Our target was ThiS, a sulfur carrier protein from an uncultured Shewanella species. The site lay across several of its strands and the neighboring loops, where a hydrophobic patch sat beside acidic and polar side chains.

The target sequence: MMNENNILEKMIYFNDKAVNIQAQFTLMQLLKQQSIDPLSVALVVNQGVVPRSLWQTQVCQNEDRIDVFTVVAGG

The starting binder, a nanobody: QVQLQESGGGLVQAGGSLRLSCAASGRTDSIYLMAWFRQTPGKEREFVAAITLSSGRKLYADSVKGRLTISRGNAKNTVSLQMNVLKPDDTAVYYCAASRSPNLANIDYWGQGTQVTVSS

This is the structural model for those sequences.
């Protein structure tokens, strides 16, 4: 059965896995969906580090390659 | 289950260059990323650079950005660290690291370390 909402979805690569997301999903919304603490990670989109100040406004684009690294140094 | 072998450390003058190499062996098909860390006496081990093995995505510590470059080697499951314009503050034991996940805060495998000494 076809879901008409699939036309509004984008496909991105999240840590090398294909993931369908809603159109207009921001990087922050993606992190929330994946249950990732934004204070503990760095984000790389397509080979560029994206500063945390942009996460709430930068929209994921179709076929974006998004890599999340947990970077909080522990002792 | 995974063994990491570093090479390429040594003594170099300030402003000089070194290339470190690390090869992983054993059950390497589960390795998601490889990385370099370094440690100076009396300090905690610090992150330097990481690269994902499958897709080649890179992350650098701010302190080394622009001078150190991580890359995948010609051999499978090999990474290198090109170190340019070296400073005495870069003197440290450099450790190869590997993880089964994108978690740099909890590394699964460590090498034995290789000494890099930068003289003035």
């Amino acid at each position: 059965m076809m879901n008409e909402n699939n036309i509004l979805e984008k496909m991105i690569y999240f840590n090398d896995k294909a993931v369908n997301i809603q159109a207009q999903f921001t990087l922050m919304q993606l992190l929330k969906q994946q249950s990732i603490d934004p204070l503990s990670v760095a984000l790389v989109v397509n080979q560029g580090v994206v500063p945390r100040s942009l996460w709430q406004t930068q929209v994921c684009q179709n076929e974006d390659r998004i890599d999340v690294f947990t970077v909080v140094a522990g002792g | 289950q995974v063994q990491l072998q570093e090479s390429g450390g040594g003594l170099v003058q300030a402003g000089g260059s070194l290339r470190l190499s690390c090869a992983a062996s054993g059950r390497t098909d589960s390795i998601y990323l490889m990385a370099w860390f370094r440690q100076t006496p009396g300090k905690e081990r610090e992150f330097v650079a990481a690269i994902t093995l499958s897709s080649g995505r890179k992350l650098y510590a701010d302190s080394v950005k622009g001078r150190l470059t991580i890359s995948r080697g010609n051999a499978k499951n090999t990474v290198s660290l090109q170190m340019n314009v070296l400073k005495p503050d870069d003197t440290a034991v450099y450790y190869c690291a590997a993880s089964r996940s994108p978690n740099l805060a909890n590394i699964d495998y460590w090498g034995q370390g290789t000494q890099v000494t930068v003289s003035s």

Residues are numbered sequentially along each chain, without an antibody numbering scheme. Every complex here was modelled, so every binding outcome is a prediction rather than a measurement.

At the start, the binder's Leu33, Thr52, Leu59 and Leu104 gathered around target Phe69. In CDR2, Ser55 hydrogen-bonded to target Asp16 and Arg57 formed a salt bridge with target Asp67, while CDR3 paired its backbone with that of target Thr70. Each candidate was compared with the baseline, the best design up to that point.

## Candidate 1: Thr52Leu

Thr52Leu, in CDR2, made the nanobody far less likely to bind, by the model. Threonine had rested against target Phe69, and with leucine the binder could not be placed reliably. Perhaps the larger side chain lacked room in these surroundings.

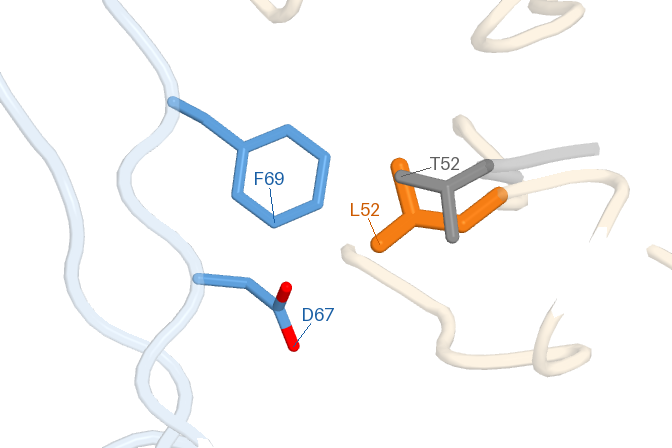
Thr52Leu, with the old side chain in gray, the new one in orange, and target Asp67 and Phe69 in blue. These views use one predicted model apiece and draw its polar contacts as dashes; a bond that most other predictions lack is treated as absent in the text.

## Candidate 2: Tyr32Phe

Tyr32Phe, in CDR1, was predicted to impair binding. Tyrosine had grazed target Asn15, Asp16 and Asp67, whereas phenylalanine brushed only Asp16. The hydroxyl may have suited this polar edge, though such faint contacts explain little.

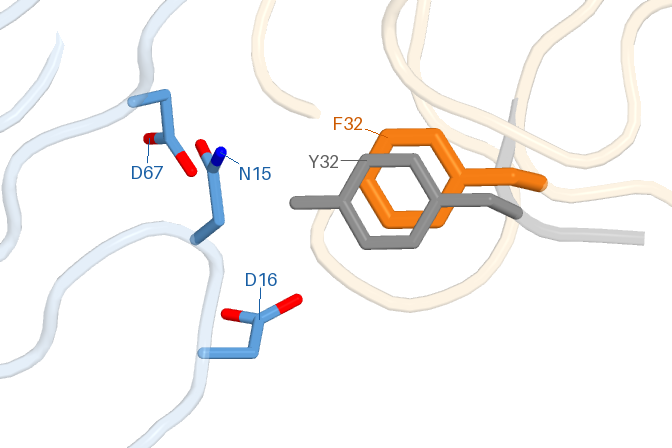
Tyr32Phe beside target Asn15, Asp16 and Asp67.

## Candidate 3: Pro102Arg

With Pro102Arg, in CDR3, the modelled interaction stayed about the same. Arginine kept the backbone bond to target Thr70, hydrogen-bonded to target Asn15 and reached target Phe69. Binder Arg57 also gained a bond to the backbone of target Arg65. These additions brought no clear advantage, so proline stayed.

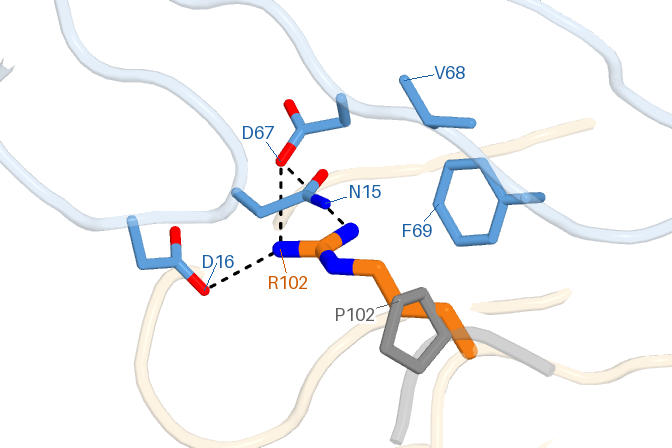
Pro102Arg with target Asn15, Val68 and Phe69.

## Candidate 4: Ser55Lys

The Ser55Lys candidate was predicted to bind more weakly. You might expect a lysine in CDR2 to pair with target Asp16, but it only leaned against that residue, giving up serine's hydrogen bond without forming a salt bridge.

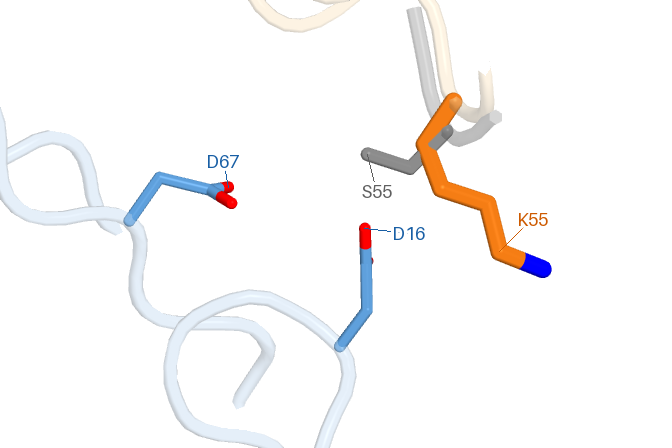
Ser55Lys near target Asp16 and Asp67.

## Candidate 5: Arg57Ser

Arg57Ser, also in CDR2, was predicted to improve binding and became the baseline. Arginine had made its salt bridge to target Asp67 while sitting close to the positive charge of target Arg65. Serine hydrogen-bonded to Asp67 instead and nestled against target Val44.

Nearby, binder Ser55 exchanged its bond to target Asp16 for one to Asp67 and a backbone bond to target Gln47. Relief of charge repulsion, together with this new network, plausibly outweighed the lost salt bridge.

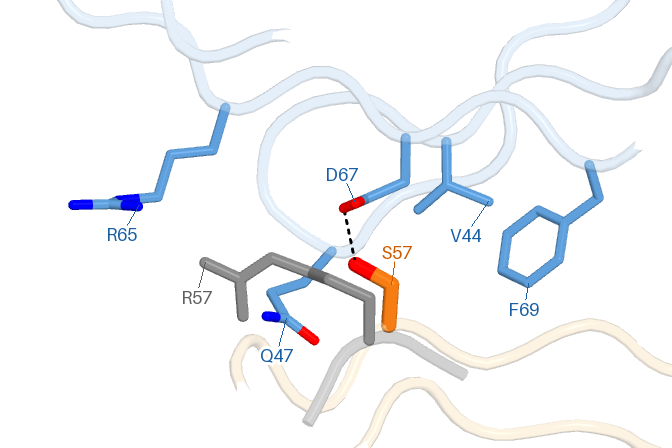
Arg57Ser among target Val44, Gln47, Arg65 and Asp67.

## Candidate 6: Ser55Asp

With Ser55Asp, the modelled interaction got much weaker. Serine had been bonding to target Gln47 and Asp67, and the variant had no dependable fit. A carboxylate so close to Asp67 would probably have been repelled.

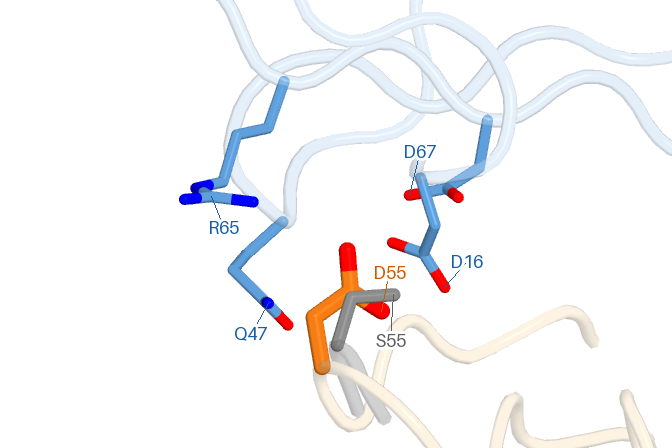
Ser55Asp laid onto the earlier design's pose, near target Asp16, Gln47 and Asp67.

## Candidate 7: Ser57Tyr

Ser57Tyr was predicted to impair binding severely. Serine had fitted against target Val44 and Asp67, but tyrosine yielded no trustworthy complex. Both carry a hydroxyl, which suggests that the bulky ring was the problem.

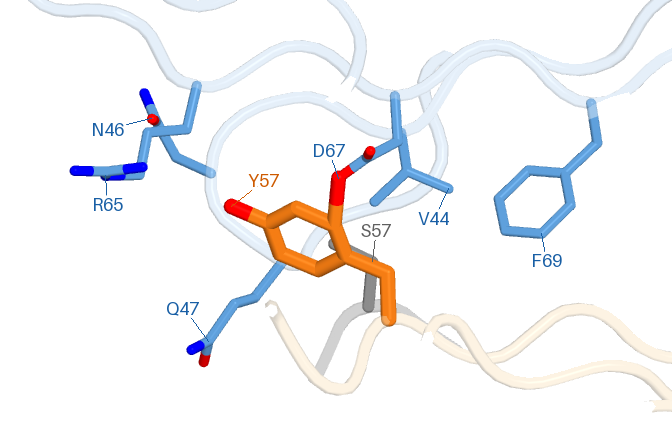
Ser57Tyr with target Val44, Arg65, Asp67 and Phe69.

## Candidate 8: Pro102Lys

Pro102Lys left the nanobody much less likely to bind, by the model. Lysine kept proline's contact with target Asn15 and backbone bond to Thr70, adding further packing, a hydrogen bond to Asn15 and a salt bridge to target Asp67.

Meanwhile, binder Ser55 lost its bond to Asp67, and binder Ser57 lost touch with target Val44. Lysine may have competed with CDR2 for Asp67, which arginine at position 102 had not engaged on the earlier baseline.

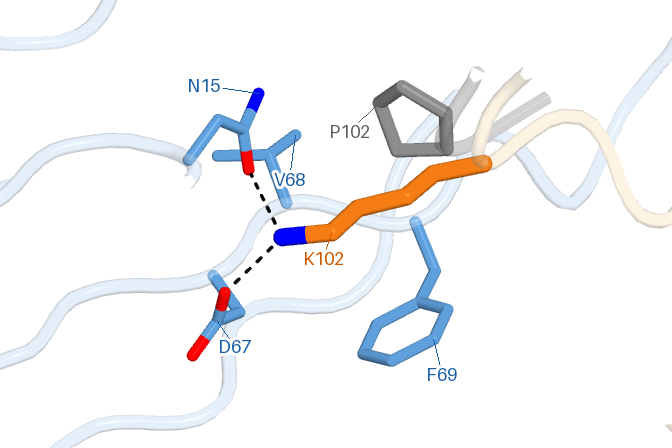
Pro102Lys beside target Asn15, Asp67, Val68 and Phe69.

## Candidate 9: Ser54Arg

Ser54Arg made little difference to predicted binding and was not kept. Both side chains at this CDR2 position merely skimmed target Asp16, so the added charge formed no salt bridge.

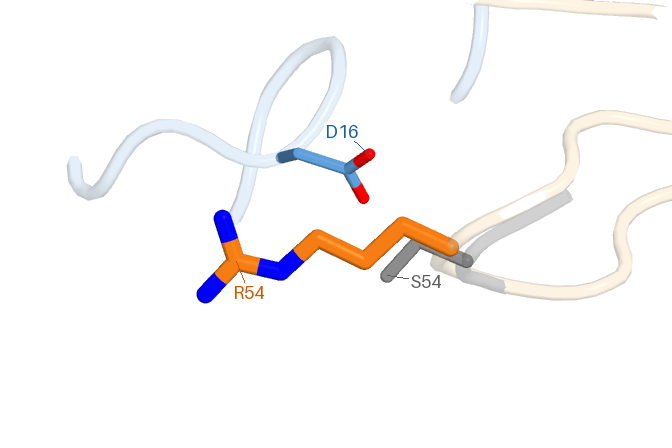
Ser54Arg near target Asp16.

## Candidate 10: Leu59Asn

The Leu59Asn candidate was predicted to bind far more weakly. This CDR2 leucine had covered target Ala42 and Phe69, and without it no convincing arrangement emerged. A polar amide was probably a poor partner for that greasy surface.

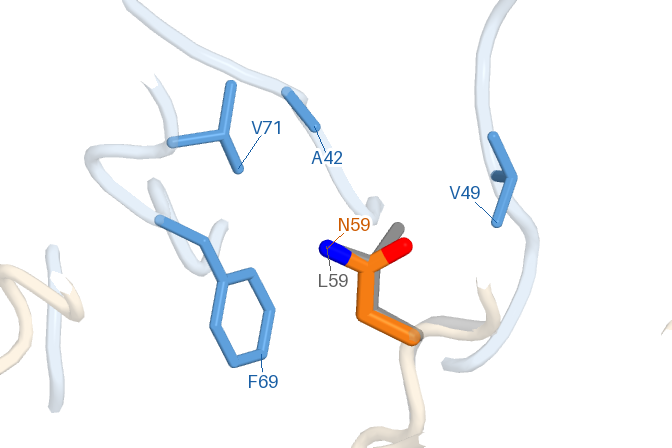
Leu59Asn laid onto the earlier design's pose, by target Ala42, Val49, Phe69 and Val71.

## Candidate 11: Tyr32Phe

Tyr32Phe, now on the Ser57 baseline, left predicted binding essentially unchanged. Phenylalanine still touched target Asn15 but lacked tyrosine's hydrogen bond to target Asp67, and binder Ala105 lost contact with target Ala73. The contacts do not explain why the edit cost less this time. Tyrosine stayed.

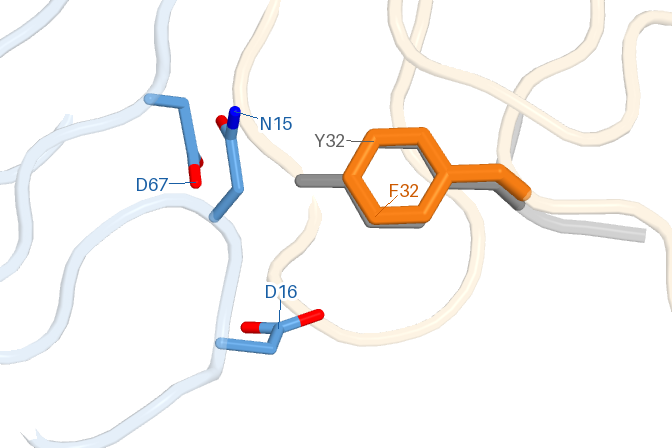
Tyr32Phe with target Asn15, Asp16 and Asp67.

## Candidate 12: Leu59Met

Leu59Met greatly weakened the modelled interaction. Leucine's packing against target Ala42 and Phe69 gave way to an uncertain placement of the binder. Methionine is hydrophobic too, so leucine's branched shape seemed to matter as well.

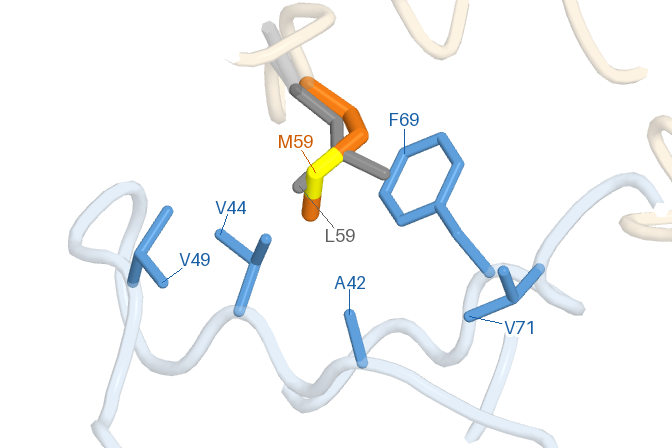
Leu59Met among target Ala42, Val44, Val49 and Phe69.

## Candidate 13: Thr52Leu

With Thr52Leu on the Ser57 baseline, the nanobody was predicted to bind more tightly, and the edit was carried forward. Leucine kept threonine's contact with target Phe69 and also reached target Asp67. Binder Ala50 joined the packing around Phe69, and binder Ser54 gained a hydrogen bond to target Asp16.

Recall that this edit fared very badly in candidate 1. The only difference was position 57, so removing the arginine may have made room for leucine.

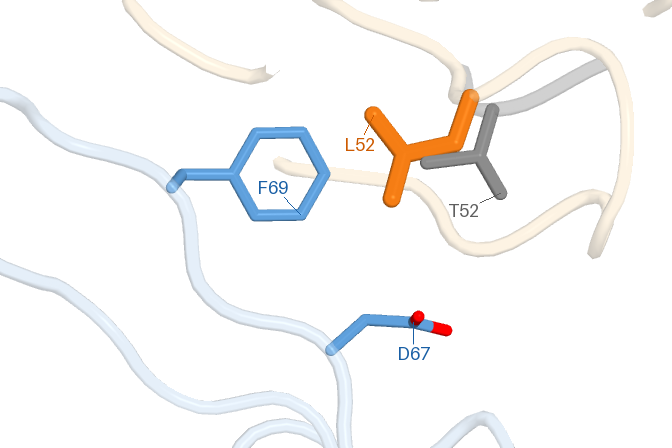
Thr52Leu beside target Asp67 and Phe69.

## Candidate 14: Leu104Phe

Leu104Phe, in CDR3, was predicted to impair binding sharply. Phenylalanine preserved leucine's contact with target Phe69 and backbone bond to Thr70, and it also touched target Val71. Those contacts do not account for the drop.

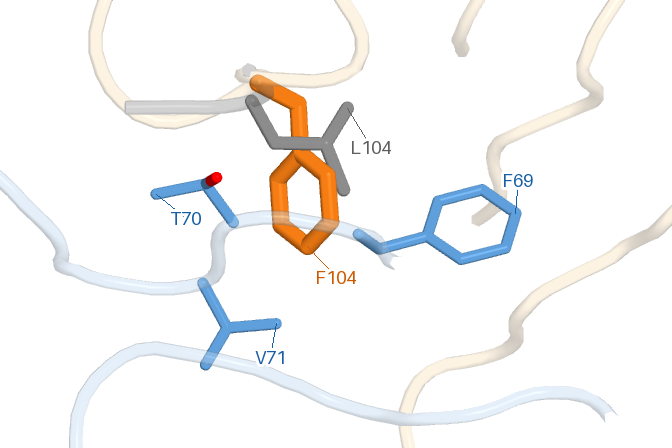
Leu104Phe with target Phe69, Thr70 and Val71.

## Candidate 15: Ser57Phe

Ser57Phe made binding far less likely, by the model. Serine had been tucked among target Val44, Asp67 and Phe69, hydrogen-bonded to the aspartate, and the variant found no reliable position. As with tyrosine, a rigid ring was probably too large.

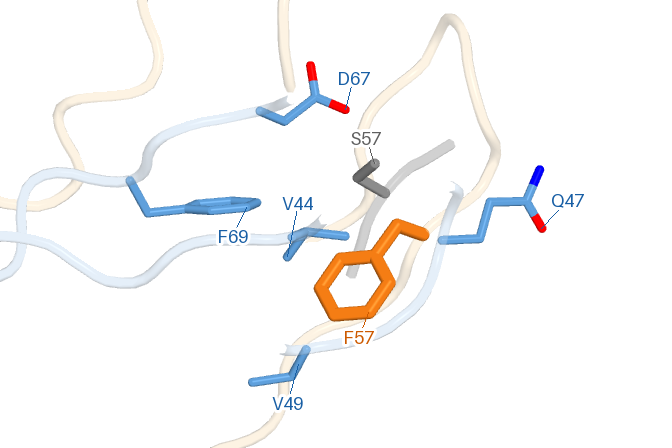
Ser57Phe among target Val44, Gln47, Asp67 and Phe69.

## Candidate 16: Gly56Arg

After Gly56Arg, in CDR2, the modelled interaction was about as strong as before, and the baseline stood. Arginine, like glycine, only grazed target Gln47. Binder Ser54 lost its bond to target Asp16, apparently at little cost.

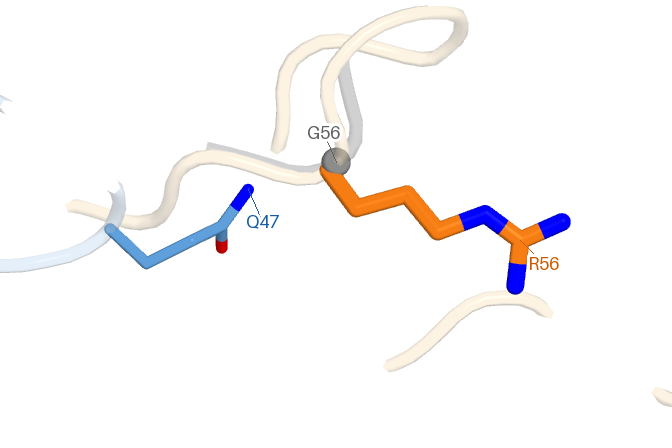
Gly56Arg near target Gln47.

## Candidate 17: Asn103Asp

Asn103Asp was predicted to neither help nor hurt appreciably, and was set aside. Both residues lay against target Thr70, suggesting that this CDR3 contact tolerated either an amide or an acid.

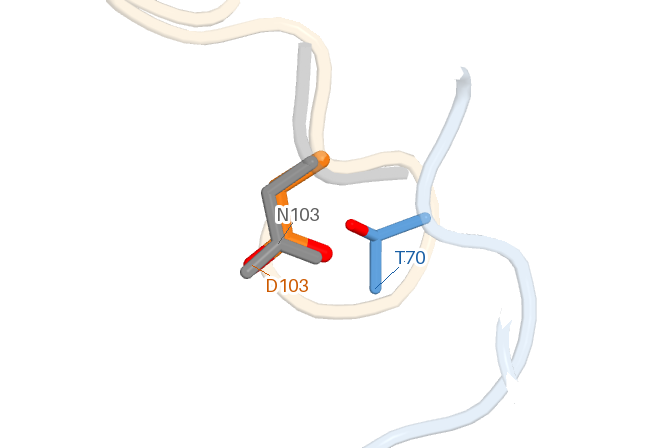
Asn103Asp beside target Thr70.

## Candidate 18: Pro102Asn

The Pro102Asn candidate was about as likely to bind as the baseline, by the model. Asparagine retained the backbone bond to target Thr70 and added packing against target Val68 and a hydrogen bond to its backbone. Again, extra contacts here brought no gain, and proline remained.

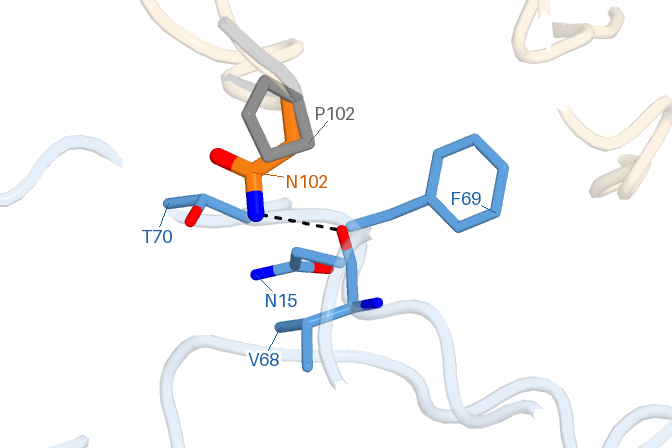
Pro102Asn with target Asn15, Val68, Phe69 and Thr70.

## Candidate 19: Leu59Asn

Leu59Asn, now alongside Leu52, again made the modelled interaction much weaker. No credible complex formed without leucine's packing against target Ala42 and Phe69. The added leucine at position 52 evidently could not compensate.

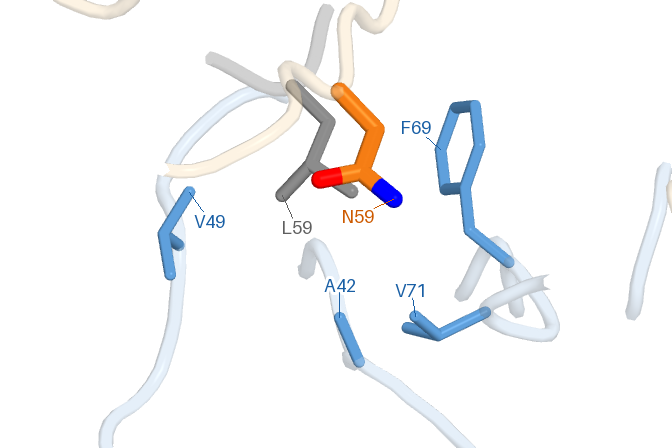
Leu59Asn near target Ala42, Val49, Phe69 and Val71.

## The resulting design

The best design was candidate 13, carrying Thr52Leu/Arg57Ser. It was predicted to bind far more tightly than the starting nanobody, though confidence in its modelled interface was only moderate.

Its sequence: QVQLQESGGGLVQAGGSLRLSCAASGRTDSIYLMAWFRQTPGKEREFVAAILLSSGSKLYADSVKGRLTISRGNAKNTVSLQMNVLKPDDTAVYYCAASRSPNLANIDYWGQGTQVTVSS

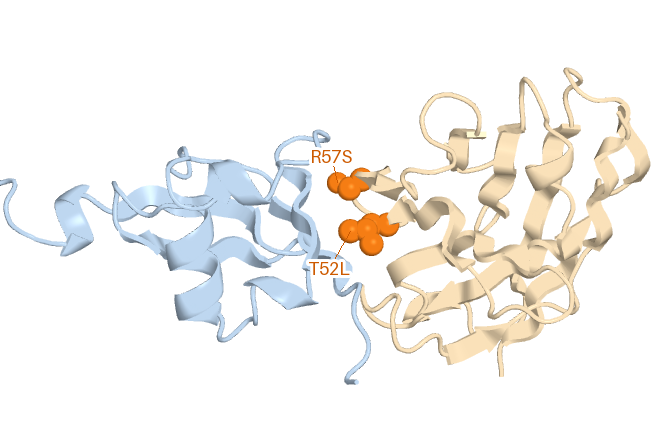
The whole final complex, with the target in pale blue, the binder in pale orange, and the Thr52Leu/Arg57Ser side chains as orange spheres.

So what did this target want from a binder? The predictions favored a hydrophobic collar around target Phe69, built from binder Leu33, Ala50, Leu52, Leu59 and Leu104, with the CDR3 backbone bonded to target Thr70. Leucine was preferred to asparagine or methionine at 59 and to phenylalanine at 104. At 52, it helped only once position 57 was serine.

Beside that collar, the predictions favored small hydrogen-bonding serines at binder positions 55 and 57, facing target Asp67. They argued against either charge at 55, arginine or an aromatic ring at 57, and lysine at 102. Tyrosine was the safer choice at 32, while the charges tried at 54, 56 and 103 offered nothing. Above all, the modelled site favored leucines around Phe69 and serines at Asp67, with little tolerance for extra bulk.